Antibody replacements against an HTH hxlR-type domain-containing protein

The target is an HTH hxlR-type domain-containing protein from Pseudomonadota.

Target sequence: MILLDSLGKRWTLRIMWELRNGPFTFRALQESCDMLSPTTLNARLGDLKALGIIEHQSAGYQLSAKGLELAKVMTSLTDWANKEISPRAKS

Starting antibody Fv, with VH and VL each numbered sequentially: VH: QVQLVQSGAEVKKPGSSVKVSCKASGGSIILQLLSWVRQAPGQGLEYLGYILLDTGWTNYNEKFKGRVTITADKSTSTAYMELSSLRSEDTAVYYCARHHRSTLPRRPNVYVWGQGTMVTVSS VL: DVVMTQSPLSLPVTLGQPASISCRSSQSLRILDGKNDLNWFQQRPGQSPRRLIYKGSIRDSGVPDRFSGSGSGTDFTLKISRVEAEDVGVYYCMQFLFLPMTFGQGTKLEIK

Computed backbone of the complex, before any changes:
């Protein structure tokens, strides 16, 4: 968990990243985010939902169409950063 | 710890359907998914689809969408894969596999395969 | 779909000698923690596959230390430092970062 713990916004980015492959329940997200407190997770999900980036349905939280587009941008940014900024720090 | 036991071999005629079962011997279902993968004789591995064990949500390989249906019964800890409109090229060993869905896991990452089910489609 | 390309497809090796299998993906498999969503499976004759390596370089539980995984981004290698008779089988790389899950073609390792 080298870089993810260093940024104040990493929970938001981490949540979006996990949702790329389909829906997560609240409990599944909590576990994938290092047992993030329910209060903090709820706040992050609330923010993402208000921005229209995620939706909540019967199978759990998932990326909206806008959220999927944003995830593509974040993937490209991550690939660039891993290649150009600190490849040794990442490996 | 977790074991996956699949149903027995099947011989089917073209145009029919087959339903293969995969029974799990416990374990938490959080962050776990069960995928179906097949292997034709002498060939490599080919993904069919998966099901999220906690919610029943499914994803299918586009190649098989419309012919494959994956379900699960939590009360019996059994997942099912049904392949319809069988053809001779569907002759293969069908595997279930249970594994962690997160790409950023903190928890122990377990990956378990069933023993395989031979499905033969003869014309 | 992410295409996974292995080489060689057939690998005859003398007992006790090293073996090396290459896997190339059509897209970067880097994940947020700096590792890669690249898995290596071994399928011994007549058996189900067994995972050897995950995240590009982490040995699964019970996997001998003669197996190692390396590489990043799009280029990955599985190495066996000294091949033993029980290593005969087919080896597959696999990614699950992008849907659908995809496998390499397989590399058949044989003792010559």
């Amino acid at each position: 968990m080298i870089l993810l713990d260093s940024l104040g916004k990493r929970w938001t980015l981490r949540i979006m990243w996990e949702l790329r492959n389909g829906p997560f329940t609240f409990r599944a997200l909590q576990e994938s985010c290092d047992m993030l407190s329910p209060t903090t997770l709820n706040a992050r999900l609330g923010d993402l939902k208000a921005l229209g980036i995620i939706e909540h349905q019967s199978a759990g939280y998932q990326l909206s169409a806008k959220g999927l587009e944003l995830a593509k941008v974040m993937t490209s940014l991550t690939d660039w950063a891993n290649k150009e900024i600190s490849p040794r720090a990442k490996s | 710890q977790v074991q996956l036991v699949q149903s027995g071999a099947e011989v089917k005629k073209p145009g029919s359907s087959v339903k293969v079962s995969c029974k799990a011997s416990g374990g938490s279902i959080i962050l776990q998914l069960l995928s179906w993968v097949r292997q034709a004789p002498g060939q490599g591995l080919e993904y069919l689809g998966y099901i999220l064990l906690d919610t029943g949500w499914t994803n299918y390989n586009e190649k098989f969408k419309g012919r494959v249906t994956i379900t699960a019964d939590k009360s019996t800890s059994t997942a099912y894969m049904e392949l319809s409109s069988l053809r001779s090229e569907d002759t293969a060993v069908y595997y279930c596999a249970r594994h962690h869905r997160s790409t950023l896991p903190r928890r122990p990452n377990v990956y378990v395969w069933g023993q395989g089910t031979m499905v033969t489609v003869s014309s | 779909d992410v295409v996974m390309t292995q080489s060689p497809l057939s690998l005859p090796v003398t007992l006790g000698q090293p073996a090396s299998i290459s896997c190339r993906s059509s897209q970067s498999l880097r994940i947020l923690d700096g590792k890669n969503d690249l898995n290596w499976f071994q399928q011994r004759p007549g058996q189900s596959p067994r995972r050897l390596i995950y995240k590009g370089s982490i040995r699964d539980s019970g996997v001998p230390d003669r197996f190692s995984g390396s590489g990043s981004g799009t280029d990955f290698t599985l190495k066996i430092s000294r091949v033993e008779a029980e290593d005969v089988g087919v080896y597959y790389c696999m990614q699950f970062l992008f849907l659908p899950m995809t496998f390499g073609q397989g590399t058949k390792l044989e003792i010559k």

All structures and binding effects described here are predicted by computation, and none is measured in a laboratory.

1. After VL Leu97Ile, how well does this antibody bind? Probably better than the starting design, the prediction says. Both side chains rest against target Trp17, but with isoleucine the backbone also hydrogen-bonds to target Arg20 and Asn21, and VL Phe98 reaches target Lys72. Branching closer to the backbone may settle the loop in a more suitable shape. This becomes the best design so far.

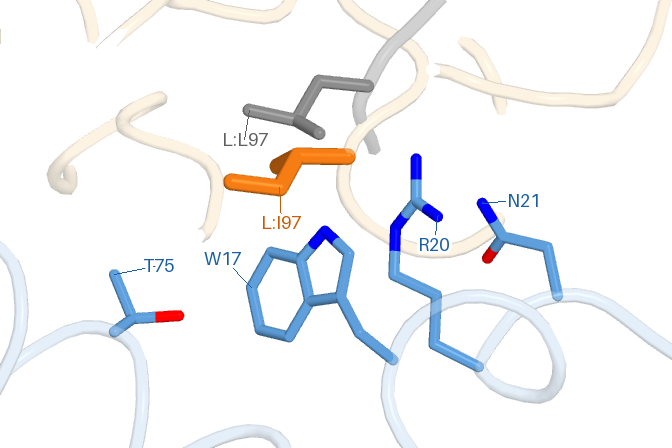
VL Leu97Ile, with the old side chain in gray, the new one in orange, and target Trp17, Arg20, Asn21 and Thr75 in blue. Here and below, any dashes link polar atoms that lie close in one sampled model; some don't hold up in repeat predictions, and the text doesn't count them.

2. What do VH Thr103Arg, VL Ile97Gln and VL Phe98Ile do to affinity for the target? They are predicted to lower it. Glutamine gives up the contact with target Trp17 and the backbone bonds to Arg20 and Asn21. VL Phe98 lies against target Trp17, Arg20, Leu68 and Lys72, whereas isoleucine only grazes Arg20. VH residue 103 makes little contact either way. Loosening of VL CDR3 is a plausible cause, though no replacement is isolated.

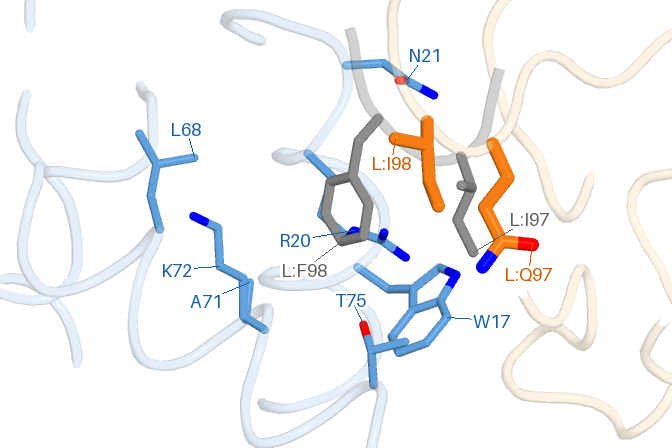
VL Phe98Ile and Ile97Gln, with target Trp17, Arg20, Asn21, Leu68 and Lys72.

3. Is the design with VH Tyr50Trp and VH Arg106Phe a downgrade from the best design so far? Yes, a predicted downgrade. Tryptophan touches target Asn21 but loses tyrosine's hydrogen bond to its backbone. Phenylalanine spreads over target Trp11, Arg14, Ser32, Cys33 and Asp34, at the cost of a salt bridge to Asp34. VL Phe96 also loses its hold on target Arg20 and Asn21. The wider contact apparently fails to repay the lost polar bonds.

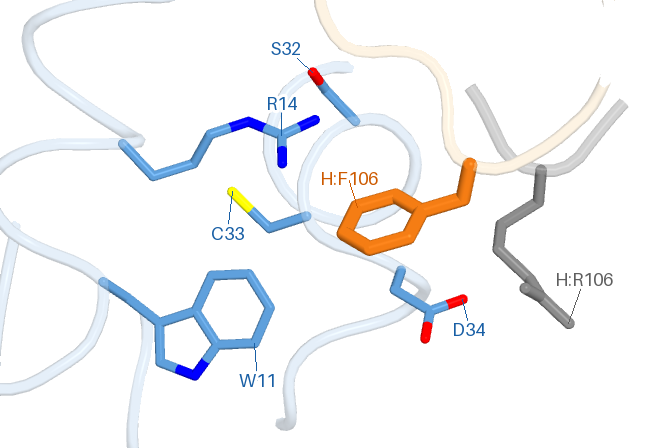
VH Arg106Phe, with target Trp11, Arg14, Ser32, Cys33 and Asp34.

4. With VH Arg106Lys and VL Leu32Asp, how well does the antibody bind? It is expected to bind about as well as before. Lysine stays against target Asp34 without the salt bridge. Aspartate pairs with target Arg14, replacing leucine's nonpolar contact with target Leu13 and Trp17. Gains and losses may cancel, and neither replacement is kept.

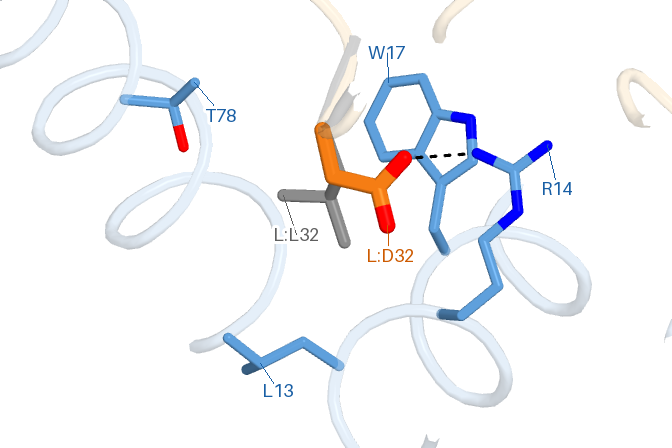
VL Leu32Asp, with target Leu13, Arg14, Trp17 and Thr78.

5. What do VH Pro105Ser, VL Arg30Val and VL Ile31Met do to affinity? They raise it in the prediction. Proline has no lasting contact, while serine makes a backbone-to-backbone hydrogen bond with target Ser32, perhaps helped by the amide hydrogen and flexibility that proline lacks. Nearby, VH Ser102 gains a bond to target Ser32, and VH Leu104 one to target Glu18. Valine gives up a salt bridge to target Asp79 and nestles against Thr75, Thr78 and Asp79, while methionine keeps the contact with target Trp17. The credit cannot be divided, and all three are carried forward.

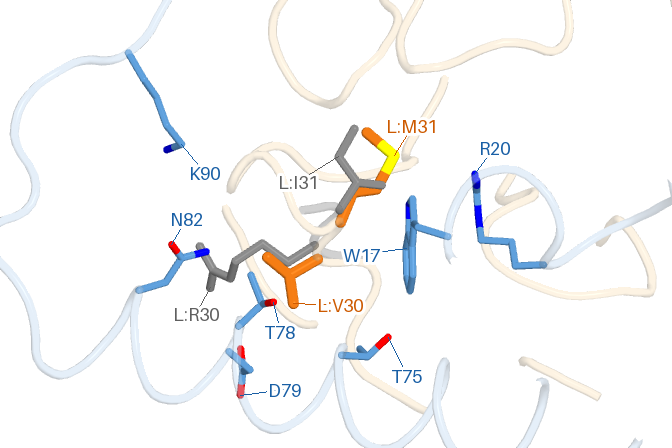
VL Arg30Val and Ile31Met, with target Trp17, Thr75, Thr78, Asp79 and Asn82.

6. Should VH Leu104His count as a downgrade from the best design so far? No, it is computed to be essentially a lateral move. Leucine touches target Trp11, Arg14 and Glu18. Histidine leans only on Arg14, but adds a backbone bond to it and keeps the one to Glu18. Elsewhere, VL Asp37 gains a salt bridge to target Arg20, while VH Ser105 loses its bond to target Ser32. The exchange seems even, and leucine stays.

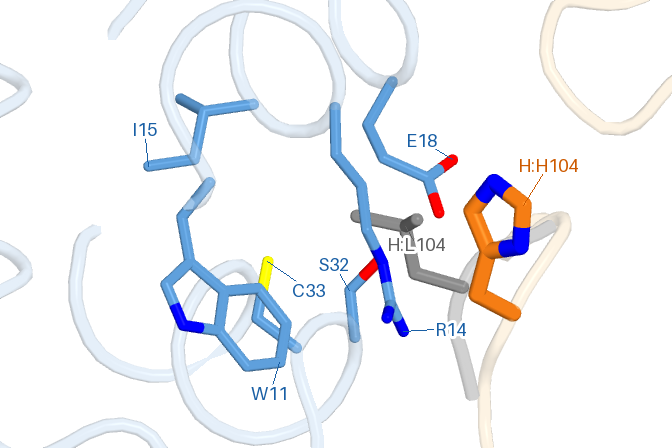
VH Leu104His, with target Trp11, Arg14, Glu18 and Ser32.

7. After VH Ile30Glu, VH Thr103Arg and VL Val30Glu, how well does the antibody bind? Far less well, according to the prediction. VH Glu30 forms a salt bridge with target Arg27 but sits near the like charge of target Glu31. VH Arg103 loses threonine's hydrogen bonds to target Glu18 and finds no stable partner. VL Glu30 touches target Asn82 in place of Thr75, Thr78 and Asp79. Repulsion and lost bonds may both contribute.

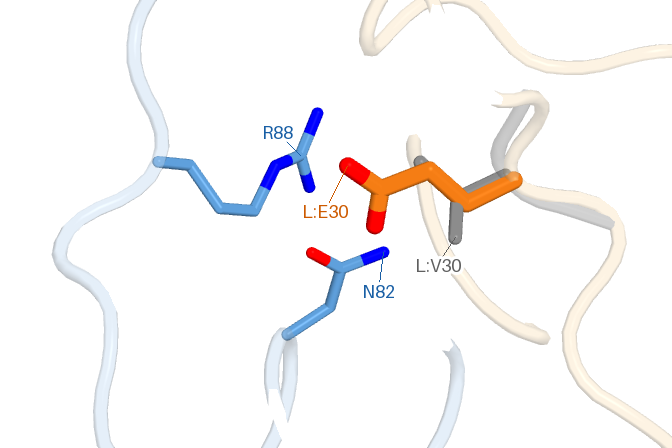
VL Val30Glu, with target Asn82 and Arg88 and the old binder overlaid on the new pose.

8. What do VH Leu52Val, VL Phe98Met and VL Leu99Ala do to affinity? Predicted affinity falls. The shorter valine no longer reaches target Pro23. Methionine leaves the patch that phenylalanine covers, formed by target Trp17, Arg20, Leu68, Ala71 and Lys72. Alanine trades leucine's packing against target Asn21 for a backbone bond to it. As in design 2, removing the ring at VL 98 accompanies a decline, which suggests that the patch suits a flat nonpolar group.

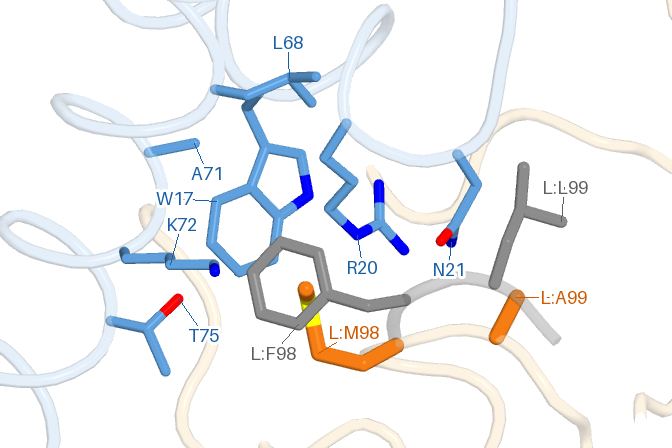
VL Phe98Met and Leu99Ala, with target Trp17, Arg20, Asn21, Leu68, Ala71 and Lys72.

9. Do VH Arg101Leu, VL Met31Leu and VL Leu99Ala amount to a downgrade? Yes, as modelled. VH Leu101 still meets target Phe24, but its side chain cannot donate arginine's hydrogen bonds to the backbone of target Gly22 and Pro23. VL Leu31 keeps the contact with target Trp17, and alanine again bonds to target Asn21. The missing arginine bonds are the most visible loss, although their effect is not isolated.

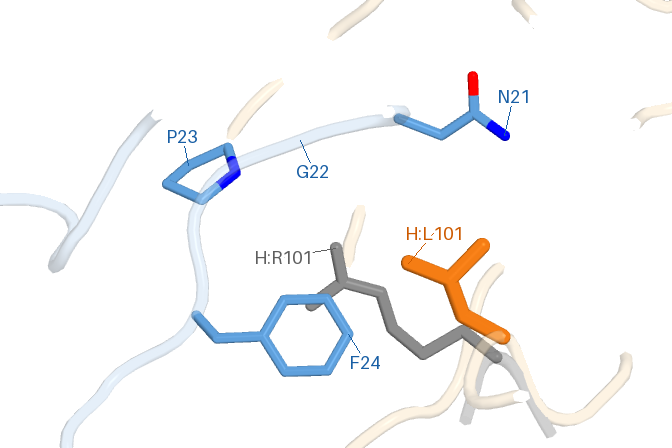
VH Arg101Leu, with target Asn21, Gly22, Pro23 and Phe24.

10. After VL Gly34Leu and VL Leu99Ala, how well does the antibody bind? It is expected to bind better than before. Alanine once more makes a backbone bond to target Asn21. VL residue 34 only skims the target near Thr78 in either form, so its own contacts explain little. Its loop may shift, since VL Ser28 now meets target Asp79, and VL Val30 leaves target Thr75, touches Asn82 and gains a backbone bond to Thr78. Both replacements join the best design so far, their separate shares unknown.

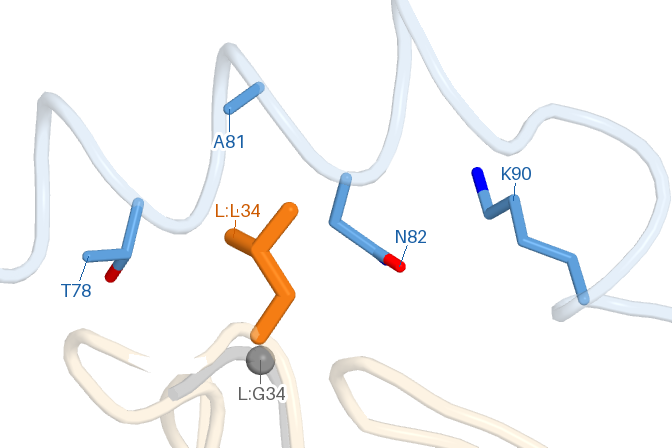
VL Gly34Leu, with target Thr78, Ala81, Asn82 and Lys90.

11. What effect do VH Leu104Arg, VL Val30His and VL Ile97Ala have on affinity? They lower the computed affinity. Arginine brings a positive charge close to target Arg14 and loses leucine's contacts with target Trp11 and Glu18. Histidine drops the backbone bond to target Thr78, and alanine the one to target Asn21. Since VH 104 tolerates histidine in design 6, charge repulsion is a reasonable suspect, alongside the lost bonds.

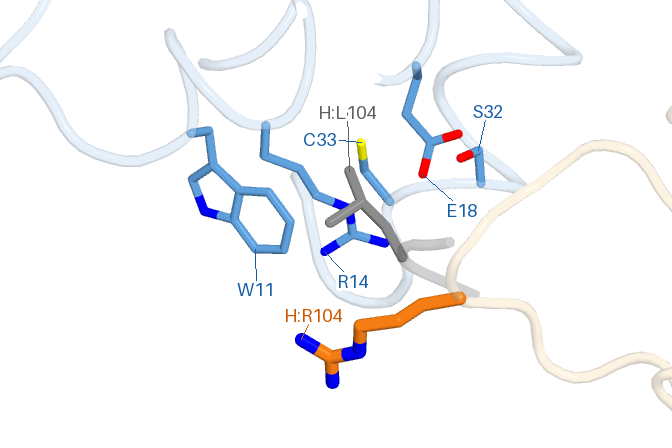
VH Leu104Arg, with target Trp11, Arg14, Glu18, Ser32 and Cys33.

12. Is VL Phe96His a downgrade from the best design so far? Yes, it is predicted to be one. Both residues lie against target Asn21 and bond to it through their backbone, and no contact changes elsewhere. Histidine is smaller and more polar, but the contacts do not explain this result.

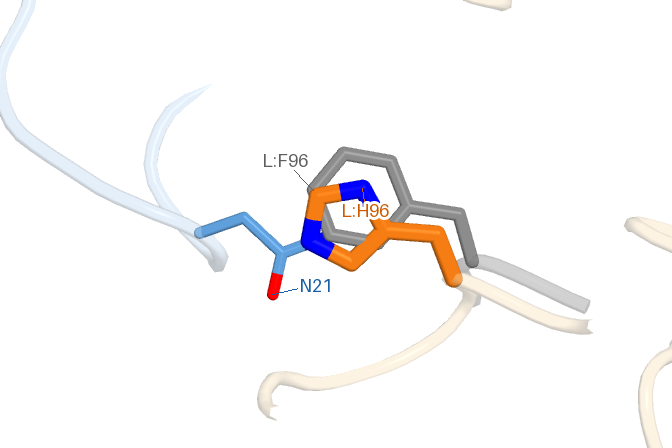
VL Phe96His, with target Asn21.

13. With VH Thr103Phe, VH Ser105Pro and VL Leu32Tyr, how well does the antibody bind? Probably less well, by the prediction. Phenylalanine rests on target Arg14 and Glu18 and keeps the backbone bond to Glu18, but has no hydroxyl for threonine's side-chain bond. Restoring proline removes the backbone bond with target Ser32. Tyrosine keeps target Leu13 and Trp17 while exchanging Met74 for Arg14. The added aromatic bulk seems not to make up for the hydrogen bonds lost from VH CDR3.

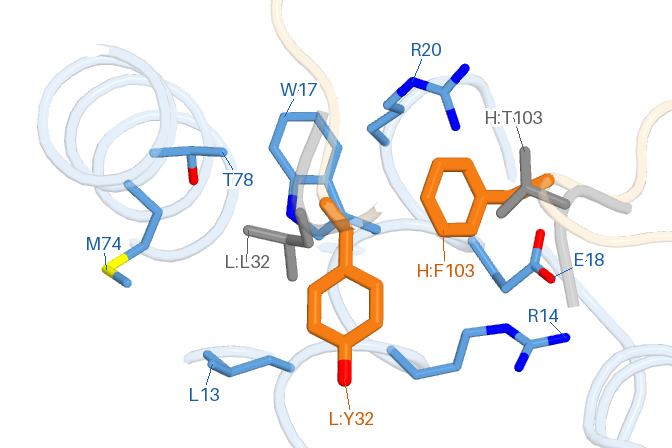
VL Leu32Tyr and VH Thr103Phe, with target Leu13, Arg14, Trp17, Glu18 and Met74.

14. What do VH Ile30Leu and VH Thr103Arg do to affinity? They are expected to reduce it. Leucine covers the same target residues as isoleucine: Arg27, Ala28 and Glu31. Arginine forfeits the hydrogen bonds to target Glu18 and ends up near the positive charge of target Arg20, making it the likelier cause. An acidic residue nearby does not guarantee that a new arginine will pair with it.

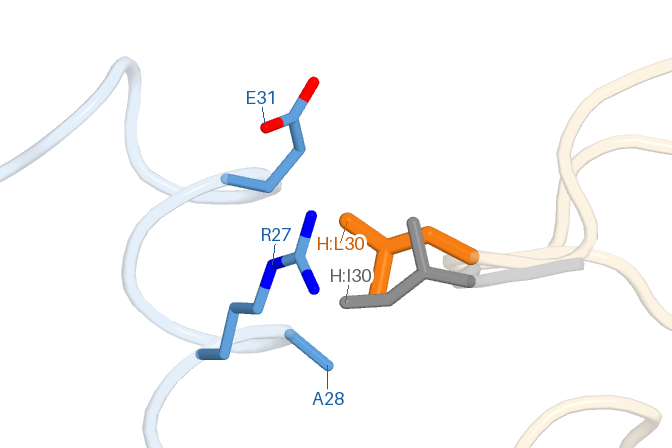
VH Ile30Leu, with target Arg27, Ala28 and Glu31.

15. Should the design with VH Thr55Pro and VH Ser105Gly be considered a downgrade? Yes, the prediction puts it below the best design so far. Proline keeps the contact with target Ala59 and adds Thr25. Glycine only brushes target Ser32, and the backbone bond is gone. Glycine has an amide hydrogen too, so that feature alone cannot account for serine's bond. Its extra flexibility may leave the loop less well positioned.

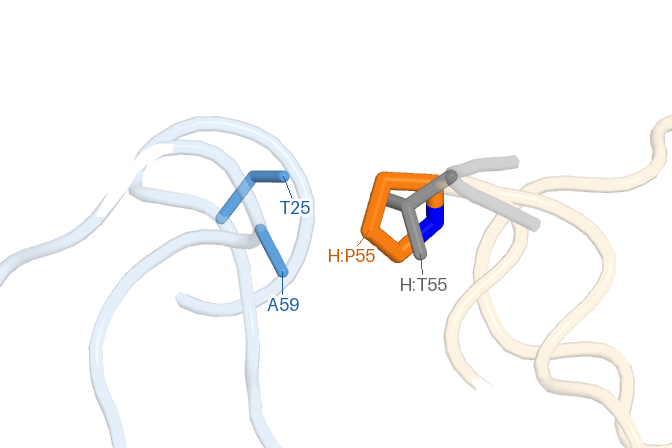
VH Thr55Pro, with target Thr25 and Ala59.

16. After VH Leu104Ser, VH Ser105Pro and VL Ile97Leu, how well does the antibody bind? Less well than before, as modelled. VH Ser104 hydrogen-bonds to target Asp34 but leaves Trp11, Arg14 and Glu18, and proline again loses the bond with target Ser32. VH Ser102 also loses its bond to target Glu18. VL Leu97 keeps isoleucine's contacts, so the backbone bonds gained in design 1 do not strictly require isoleucine. The losses point toward VH CDR3.

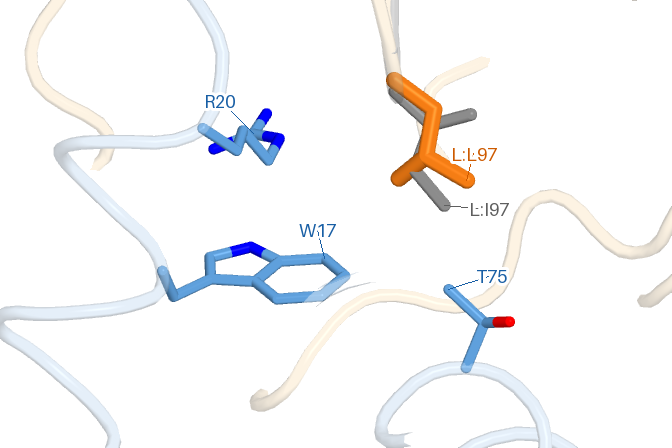
VL Ile97Leu, with target Trp17, Arg20 and Thr75.

17. What do VL Ser28Tyr, VL Leu32Gly and VL Phe98Trp do to affinity? Computed affinity drops. Tyrosine keeps a hydrogen bond to target Asp79 and also touches Thr75. Glycine gains a backbone bond to target Thr78 but has no side chain to cover Leu13, Trp17 and Met74. Tryptophan retains phenylalanine's partners except target Trp17. Thinner nonpolar contact around that residue may outweigh the gains.

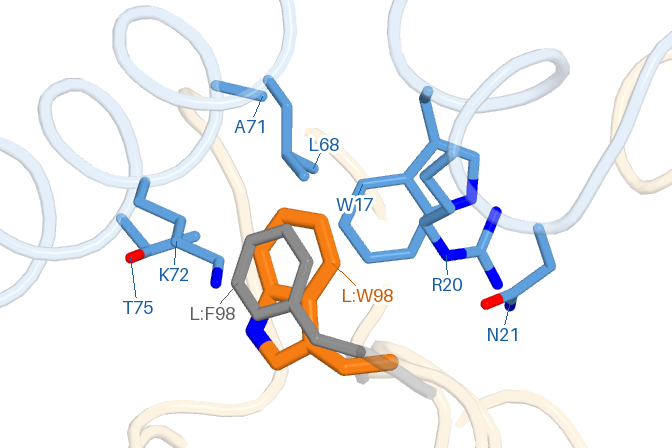
VL Phe98Trp, with target Trp17, Arg20, Leu68, Ala71, Lys72 and Thr75.

18. Is VH Trp57Leu a downgrade from the best design so far? Yes, and it is predicted to be a large one. Tryptophan lies across target Gly22, Pro23 and Ala59, while leucine misses Gly22. Farther away, VH Ile30 loses target Arg27 and Ala28, and VH Ser102 its bond to target Ser32, although other contacts form. A broad ring probably fits the flat surface at the glycine and proline, and may help to seat VH as a whole.

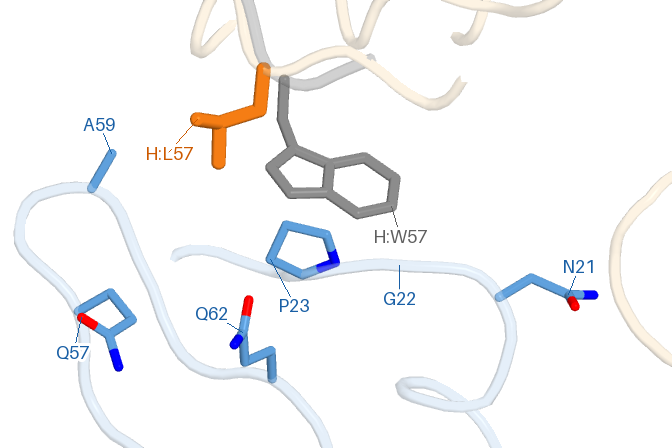
VH Trp57Leu, with target Asn21, Gly22, Pro23 and Ala59.

Design 10 is the best overall, with a confidently modelled interface and predicted binding far better than that of the start. It carries VH Pro105Ser together with VL Arg30Val, Ile31Met, Gly34Leu, Leu97Ile and Leu99Ala.

Final sequence: VH: QVQLVQSGAEVKKPGSSVKVSCKASGGSIILQLLSWVRQAPGQGLEYLGYILLDTGWTNYNEKFKGRVTITADKSTSTAYMELSSLRSEDTAVYYCARHHRSTLSRRPNVYVWGQGTMVTVSS VL: DVVMTQSPLSLPVTLGQPASISCRSSQSLVMLDLKNDLNWFQQRPGQSPRRLIYKGSIRDSGVPDRFSGSGSGTDFTLKISRVEAEDVGVYYCMQFIFAPMTFGQGTKLEIK

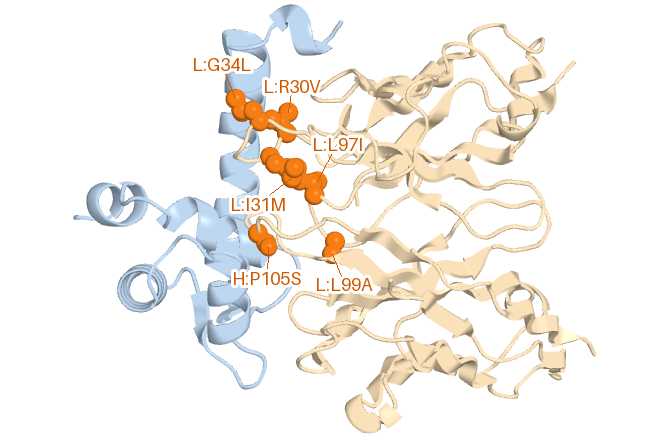
The final complex, with the target in pale blue, the binder in pale orange and the side chains that differ from the start as orange spheres.

Along the target loop from Asn21 to Phe24, the predictions favor broad contact combined with hydrogen bonds to the backbone. VH Trp57 has the strongest support from a single replacement, and VL 96 prefers phenylalanine to histidine. Grouped replacements suggest keeping VH Leu52 for its reach, and VH Tyr50 and Arg101 as hydrogen-bond donors.

Around target Trp17 and the neighboring helix, they favor nonpolar side chains: isoleucine at VL 97 and, less certainly, phenylalanine at VL 98 and leucine at VL 32, where an aspartate paired with target Arg14 may also serve. VL Val30, Met31, Leu34 and Ala99 are supported only in combination, and VL Ala99 also appears in designs that fare worse.

Near target Glu18 and Ser32, they favor small polar residues at VH 103 and 105, namely threonine and serine, with leucine or histidine between them.

The predictions argue against arginine at VH 103 or 104, near target Arg20 and Arg14, against glutamate at VH 30 beside target Glu31, and against proline or glycine at VH 105, though each of these warnings rests on grouped replacements. The clearest change to avoid is exchanging the large aromatic ring at VH 57 for leucine.